Substitutions in a minibinder against a ubiquitin-like domain-containing protein

The target is a ubiquitin-like domain-containing protein from Neopterygii, possibly just one domain of it.

Target sequence: MEKVYQVNVIRIEGQSMTVDVAKSDEEFNNMSVLEFKKKLLEKLPPGSGTEASNLRVIFVDKQLQDDKKFSDYKIKDKSTLLVVARMDGGH

Starting binder sequence: NPDLEELKKVNRKYLKKFKKELSKLKSKKERIEYLTKQKKKFEKIHKKYLKKKKEMEFESEEEKEFKNLKVIMPLVIVDTLLEMILENQ

Here is the predicted structure of the unmutated complex.
């Protein structure tokens, strides 16, 4: 079955977007925060200078850690995440 | 979804407010002081909300999520703006 699991992303600086994350519950629940950040970067303009390490993701009242999974934070289909991109000297 | 649209509005409202106040300040030092004071203010508001939340009843998990995000959003915005100023040396 080809259900697409999505999250809503509110960018503090930038336009908000809906991001396709997974096509199954298992893939969605096992999505790491780092892998999600990489998917999010694919939607950003090329040459922005932003890397996954420069993204902060907030769900509810926690900043998410890269090595954790969506299921660790109880993120569900259509959950809303806040995203901040840092402009450090990292490029 | 009217809750999601409200969150987007809250983000724009606070971001616009803080940027307007920052534009009135002439020095980096003044801007850091302003944002640091705002951060402390919203940290206190967030802590009060967390204590109050224990006694609150929500109609759904979704409502709980949106209200939590709405309360933390100004803190996230202030922290973001402060981090940007500190990194822009």
């Amino acid at each position: 079955m080809e259900k697409v699991y999505q999250v809503n992303v509110i960018r503090i600086e930038g336009q908000s977007m809906t991001v396709d994350v997974a096509k199954s519950d298992e893939e969605f629940n096992n999505m790491s925060v780092l892998e999600f950040k990489k998917k999010l970067l694919e939607k950003l303009p090329p040459g922005s200078g932003t890397e996954a390490s420069n993204l902060r993701v907030i769900f509810v009242d926690k900043q998410l850690q890269d090595d954790k999974k969506f299921s660790d934070y109880k993120i569900k289909d259509k959950s809303t995440l806040l995203v901040v991109a840092r402009m450090d000297g990292g490029h | 979804n009217p809750d999601l649209e409200e969150l987007k509005k809250v983000n724009r409202k606070y971001l616009k407010k803080f940027k307007k106040e920052l534009s009135k300040l002439k020095s980096k030092k003044e801007r850091i002081e302003y944002l640091t004071k705002q951060k402390k203010k919203f940290e206190k508001i967030h802590k009060k909300y967390l204590k109050k939340k224990k006694e609150m009843e929500f109609e759904s998990e979704e409502e709980k999520e949106f209200k939590n995000l709405k309360v933390i959003m100004p803190l996230v915005i202030v922290d973001t703006l402060l981090e940007m100023i500190l990194e822009n040396q």

Every structure and binding effect described here is a computed prediction, and none has been measured.

Problem: The starting binder is the reference until a mutant improves on it. L69S replaces a leucine in binder helix 3 that rests against target V60, T80 and L82. Which is predicted to bind more tightly, mutant or reference?

Solution: Neither; they look equivalent, so the reference stays. Serine only grazes target L82, which suggests that the leucine's hydrophobic contacts are dispensable.

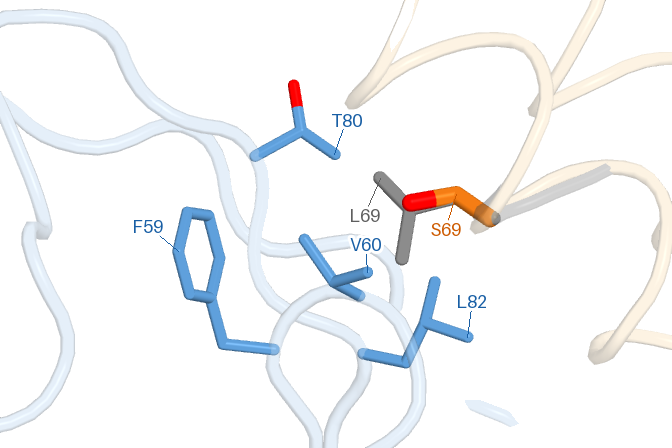
L69S is shown with the old side chain in gray, the new one in orange, and target F59, V60, T80 and L82 in blue. Here and below, any dashes link polar atoms that lie close in one sampled model; the discussion ignores those that don't recur across predictions.

Problem: Binder I77, in helix 3, lies against target I12. What is I77A likely to do to binding?

Solution: Likely diminish it, so I77 stays. The mutant has no reliably modelled placement, leaving its contacts unknown. Alanine may be too small to cover target I12.

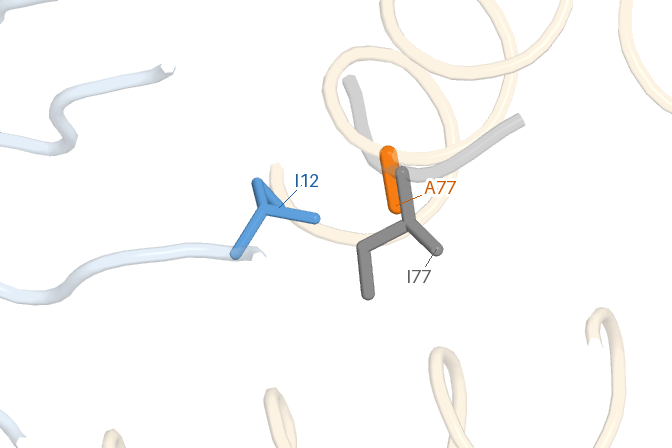
I77A is shown beside target I12.

Problem: Binder F66, in helix 3, has no consistent contact with the target. Is F66L predicted to weaken binding?

Solution: No, binding looks unaffected, and the reference is unchanged. Leucine reaches target T80, but that contact apparently adds little.

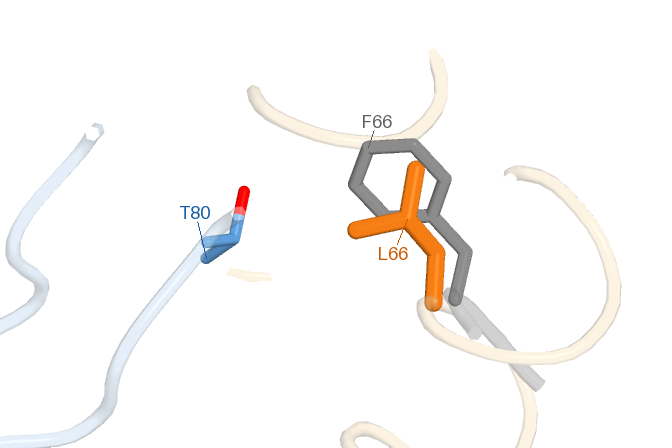
F66L is shown beside target T80.

Problem: E65R reverses the charge of a binder helix 3 residue that touches target F59 and V60. How would you characterise its impact on the bound state?

Solution: The modelled bound state is about as stable as before, so E65 stays. Arginine touches the same pair, while binder V76 loses contact with target I12. Position 65 probably packs through its carbon stem, which either charge can supply.

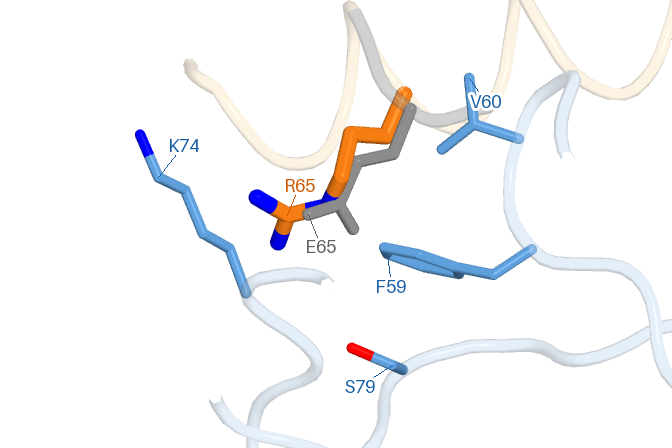
E65R is shown with target F59, V60, K74 and S79.

Problem: Binder N11, in helix 1, contacts target I10 and I12 and hydrogen-bonds to the backbone of target R11. Compare N11F with the reference: which is expected to bind more tightly?

Solution: The reference is, and it is kept. The mutant cannot be positioned with confidence. A phenyl ring cannot replace the amide's hydrogen bonding and may also be too bulky here.

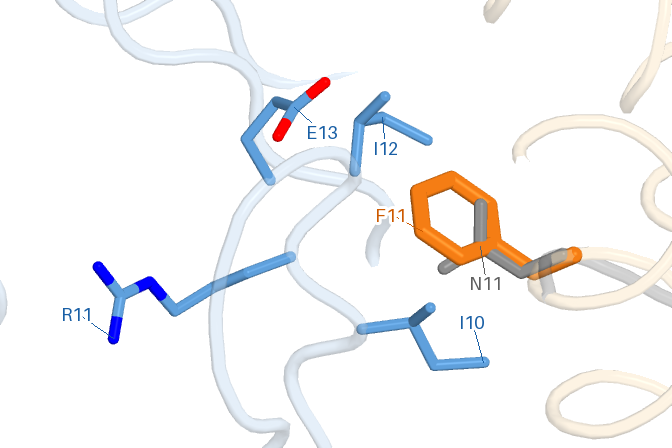
N11F is overlaid on the reference's pose, with target I10, R11, I12 and E13.

Problem: L69F puts an aromatic ring in binder helix 3, where leucine meets target V60, T80 and L82. What is it likely to do to binding?

Solution: Likely nothing, and it is not adopted. The ring keeps those partners and adds target F59, while binder N11 loses its packing against target I10. As with serine, the amount of hydrophobic surface here seems to matter little.

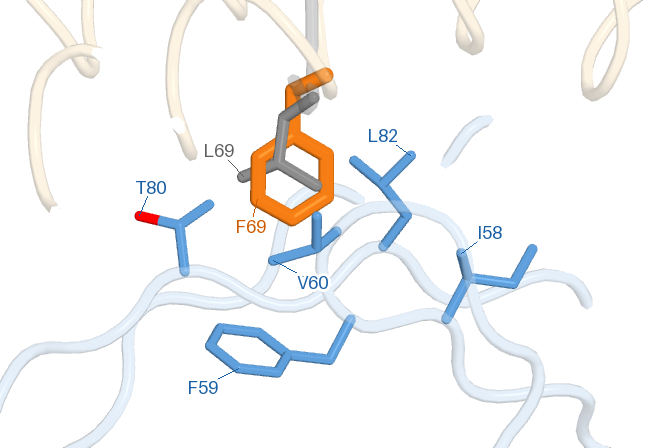
L69F is shown with target I58, F59, V60, T80 and L82.

Problem: Binder L4, in helix 1, sits against N8 and I10 on a target strand. Is L4F predicted to weaken binding?

Solution: No, it strengthens predicted binding, and this mutant becomes the reference. Phenylalanine keeps both contacts and adds target V9. Its broad, flat ring probably covers the strand more fully.

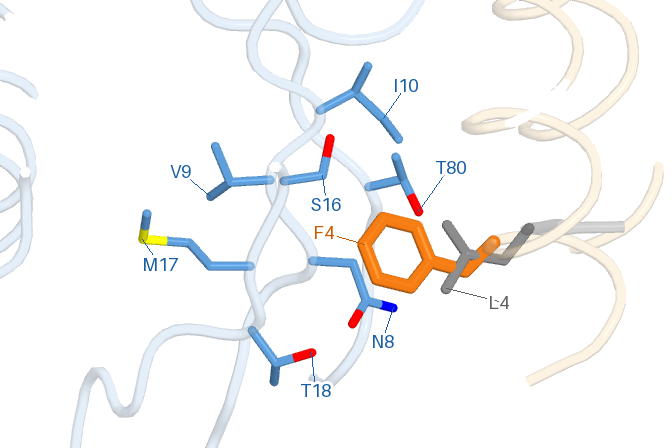
L4F is shown with target residues including N8, V9, I10 and S16.

Problem: Binder L7, one turn along helix 1, touches target I10 and T80. How would you characterise the impact of L7F on the bound state?

Solution: The bound state is predicted to be greatly destabilised, so L7 stays. No dependable pose emerges to explain this. The ring may crowd a space that leucine already fills.

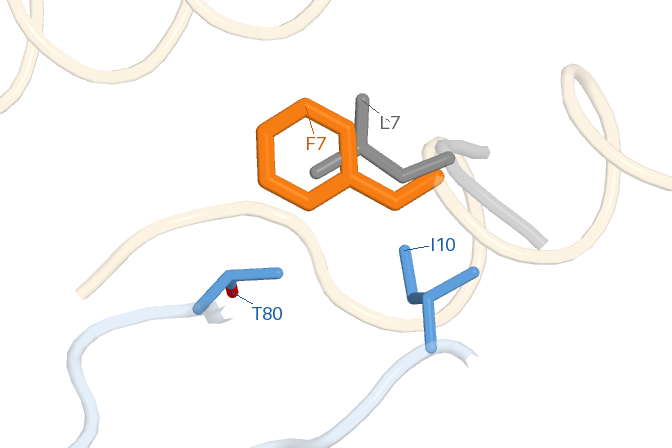
L7F is shown with target I10 and T80.

Problem: L69Q puts an amide in binder helix 3, in place of the leucine touching target V60, T80 and L82. Which is predicted to bind more tightly, mutant or reference?

Solution: The mutant, making L4F+L69Q the reference. Glutamine keeps target V60 and hydrogen-bonds to the backbone of target T80. Binder F4, E65 and I72 gain contacts with target T80, V60 and D61 respectively, while E65 leaves target F59. Since serine and phenylalanine make no clear difference, the benefit plausibly comes from a polar group with enough reach to meet the backbone.

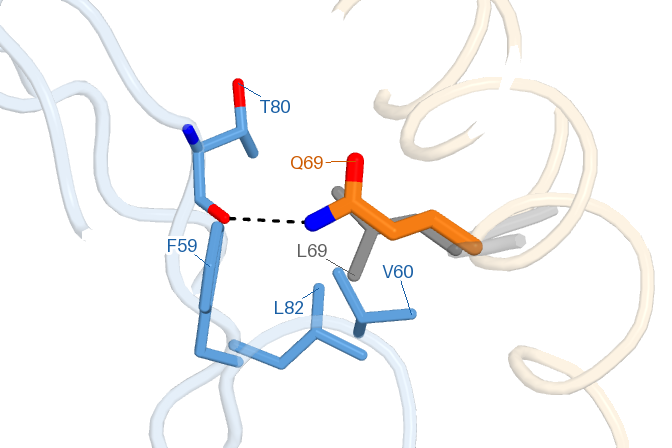
L69Q is shown with target F59, V60, T80 and L82.

Problem: Binder E87, near the end of helix 3, only brushes target R86 and M87. What is E87Y likely to do to binding?

Solution: Likely nothing, so E87 stays. Tyrosine makes marginal contact with target R86, and binder N11 loses its hydrogen bond to target R11. Position 87 may be too peripheral for a ring to help.

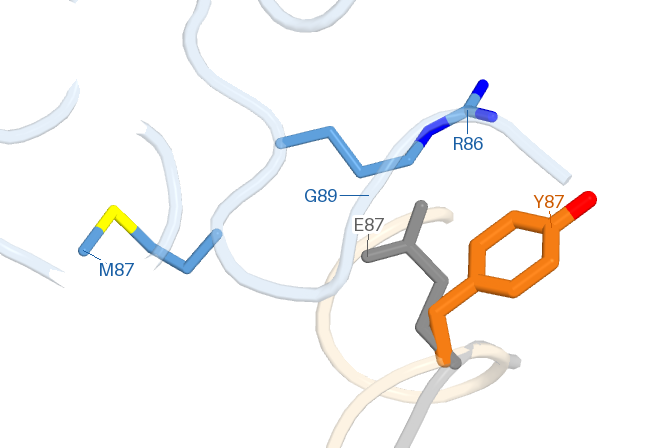
E87Y is shown with target R86, M87 and G89.

Problem: I77V trims one carbon from the binder helix 3 isoleucine that meets target I12. Is it expected to weaken binding?

Solution: No, it is expected to strengthen it, and L4F+L69Q+I77V becomes the reference. Valine still meets target I12. Binder E87 now rests against target R86, while binder N11 loses its hydrogen bond to target R11. Given the alanine result, valine may ease the fit while keeping enough hydrophobic surface, though the contacts do not establish this.

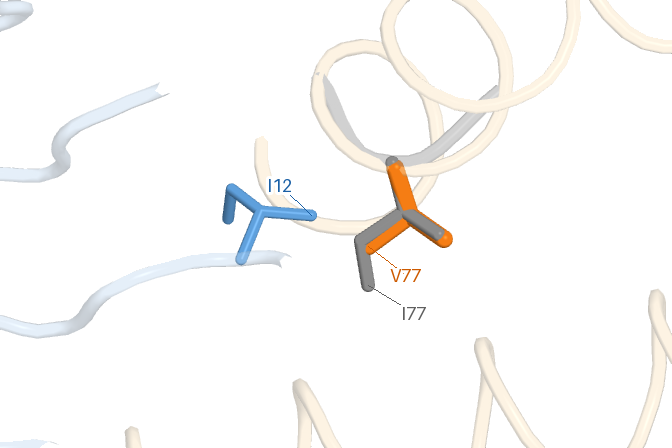
I77V is shown beside target I12.

Problem: Binder F4, in helix 1, now contacts target N8, V9, I10, S16 and T80. How would you characterise the impact of F4L on the bound state?

Solution: The modelled bound state is destabilised, so F4 stays. Leucine reaches only target N8 and I10, and binder L7 loses target T80. This reversal supports the idea that the ring's wider coverage matters.

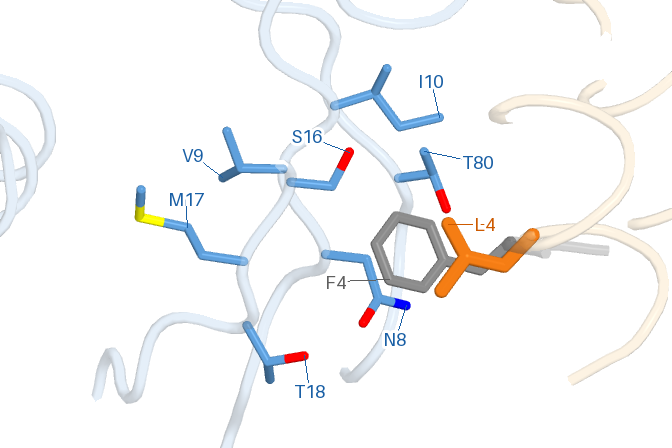
F4L is shown with target residues including N8, V9, I10, S16 and T80.

Problem: Binder I72, in helix 3, leans on D61 in a target loop. Compare I72V with the reference: which is predicted to bind more tightly?

Solution: Neither; they come out alike, and I72 is retained. Valine preserves the contact, so isoleucine's extra carbon seems unimportant here.

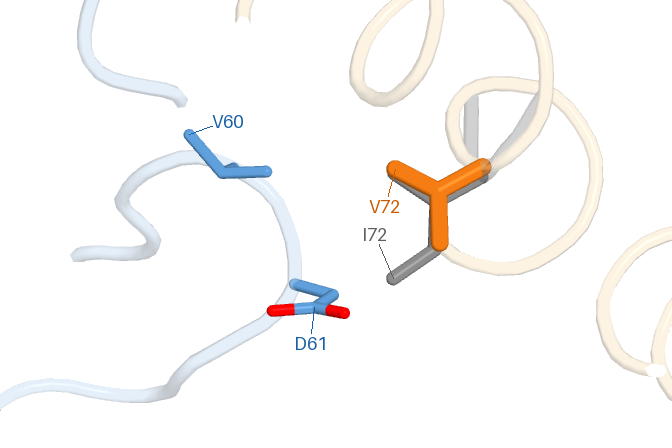
I72V is shown with target V60 and D61.

Problem: Binder V76, in helix 3, nestles among target I12, I58 and L82. What is V76L likely to do to binding?

Solution: Likely diminish it, so V76 stays. Leucine keeps the same partners, but target D61 loses its packing with binder H46 and I72 and forms a salt bridge with binder K53. Binder M73 also gains target I10. The longer side chain may nudge the helices into a poorer fit.

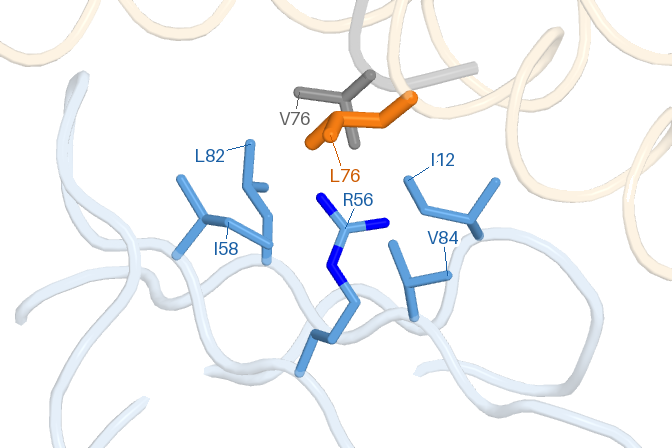
V76L is shown with target I12, R56, I58, L82 and V84.

Problem: Binder V77, in helix 3, touches I12 in a target loop. Is V77Y predicted to weaken binding?

Solution: Yes, by a large margin, and V77 stays. Tyrosine contacts target I12 and hydrogen-bonds to its backbone, and binder N11 regains its bond to target R11. However, binder N11 and V76 both lose their packing against I12. The ring probably displaces these neighbours, at a cost the new bonds cannot repay.

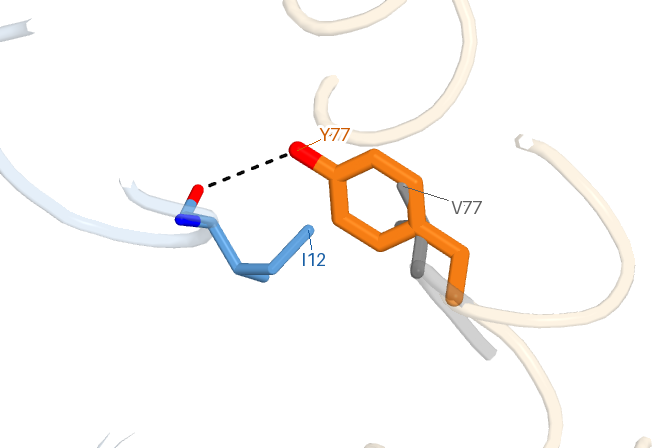
V77Y is shown beside target I12.

Problem: Binder E83, in helix 3, forms a salt bridge with target R56. How would you characterise the impact of E83D on the bound state?

Solution: Its predicted stability is essentially unaltered, and the reference stands. Aspartate keeps the salt bridge, presumably because the flexible arginine can meet an acid of either length.

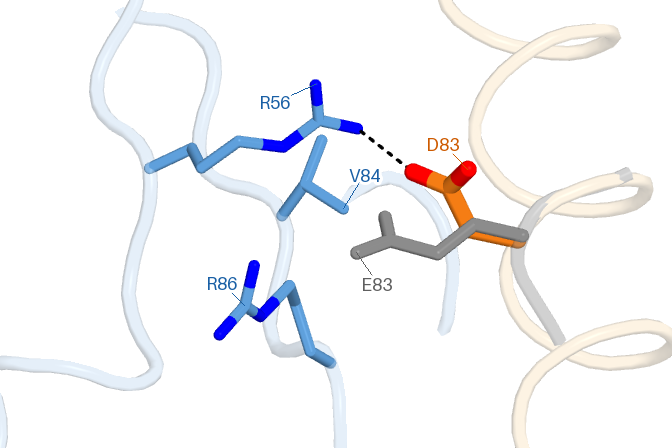
E83D is shown with target R56, V84 and R86.

Problem: Binder M73, in helix 3, lies against L82 on a target strand. Compare M73K with the reference: which is expected to bind more tightly?

Solution: The reference, by far, so M73 stays. Lysine only skims target I10. Binder N11 and V76 lose their packing against target I12, and binder M84 loses target E13. Burying a charge among hydrophobic residues is costly, which may explain the wider disruption.

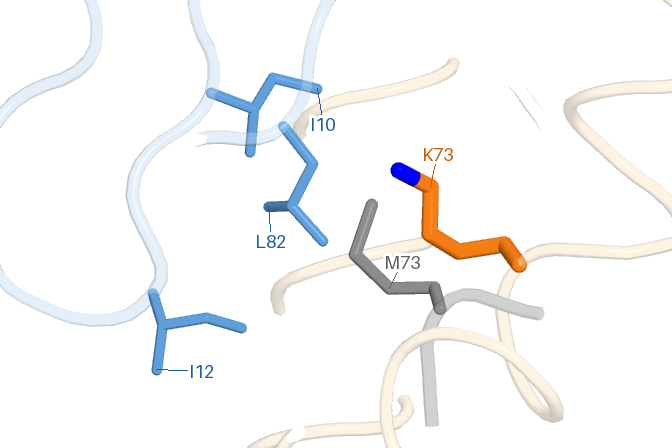
M73K is shown with target I10, I12 and L82.

Problem: Binder E87, in helix 3, now rests against target R86 and forms a salt bridge with it. What is E87H likely to do to binding?

Solution: Likely nothing, and E87 is kept. Histidine loses the salt bridge and makes only glancing contact with target R86. An ion pair at the edge, probably exposed to water, seems to contribute little.

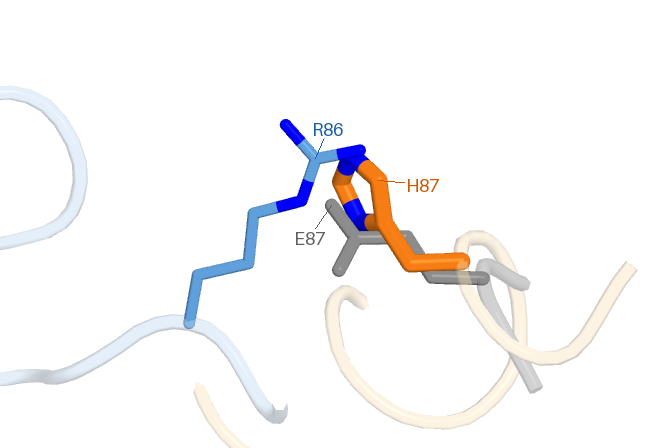
E87H is shown beside target R86.

The best design overall is L4F+L69Q+I77V. It is predicted to bind far better than the starting binder, and its interface is modelled with confidence.

Final binder sequence: NPDFEELKKVNRKYLKKFKKELSKLKSKKERIEYLTKQKKKFEKIHKKYLKKKKEMEFESEEEKEFKNQKVIMPLVVVDTLLEMILENQ

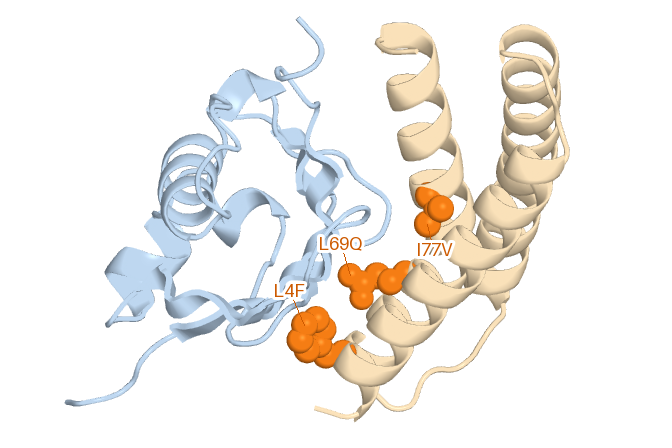
The final complex is shown with the target in pale blue, the binder in pale orange, and the side chains that differ from the start as orange spheres.

The predictions favour a binder whose helices 1 and 3 fit closely over the target's hydrophobic I10, I12, I58 and L82. On binder helix 1, they favour an aromatic ring at position 4 to span target N8 to I10, with leucine at 7 and a small polar asparagine at 11. On binder helix 3, they favour glutamine at 69 to reach the backbone of target T80, uncharged methionine at 73 against target L82, and compact valines at 76 and 77 around target I12.

Binder positions 65, 66, 72, 83 and 87 tolerate the substitutions tried, though only acids are compared at 83. The predictions argue against phenylalanine at 7 or 11, lysine at 73, the longer leucine at 76, and a residue as small as alanine or as large as tyrosine at 77. A new contact alone does not ensure better predicted binding, particularly when neighbouring residues lose their packing.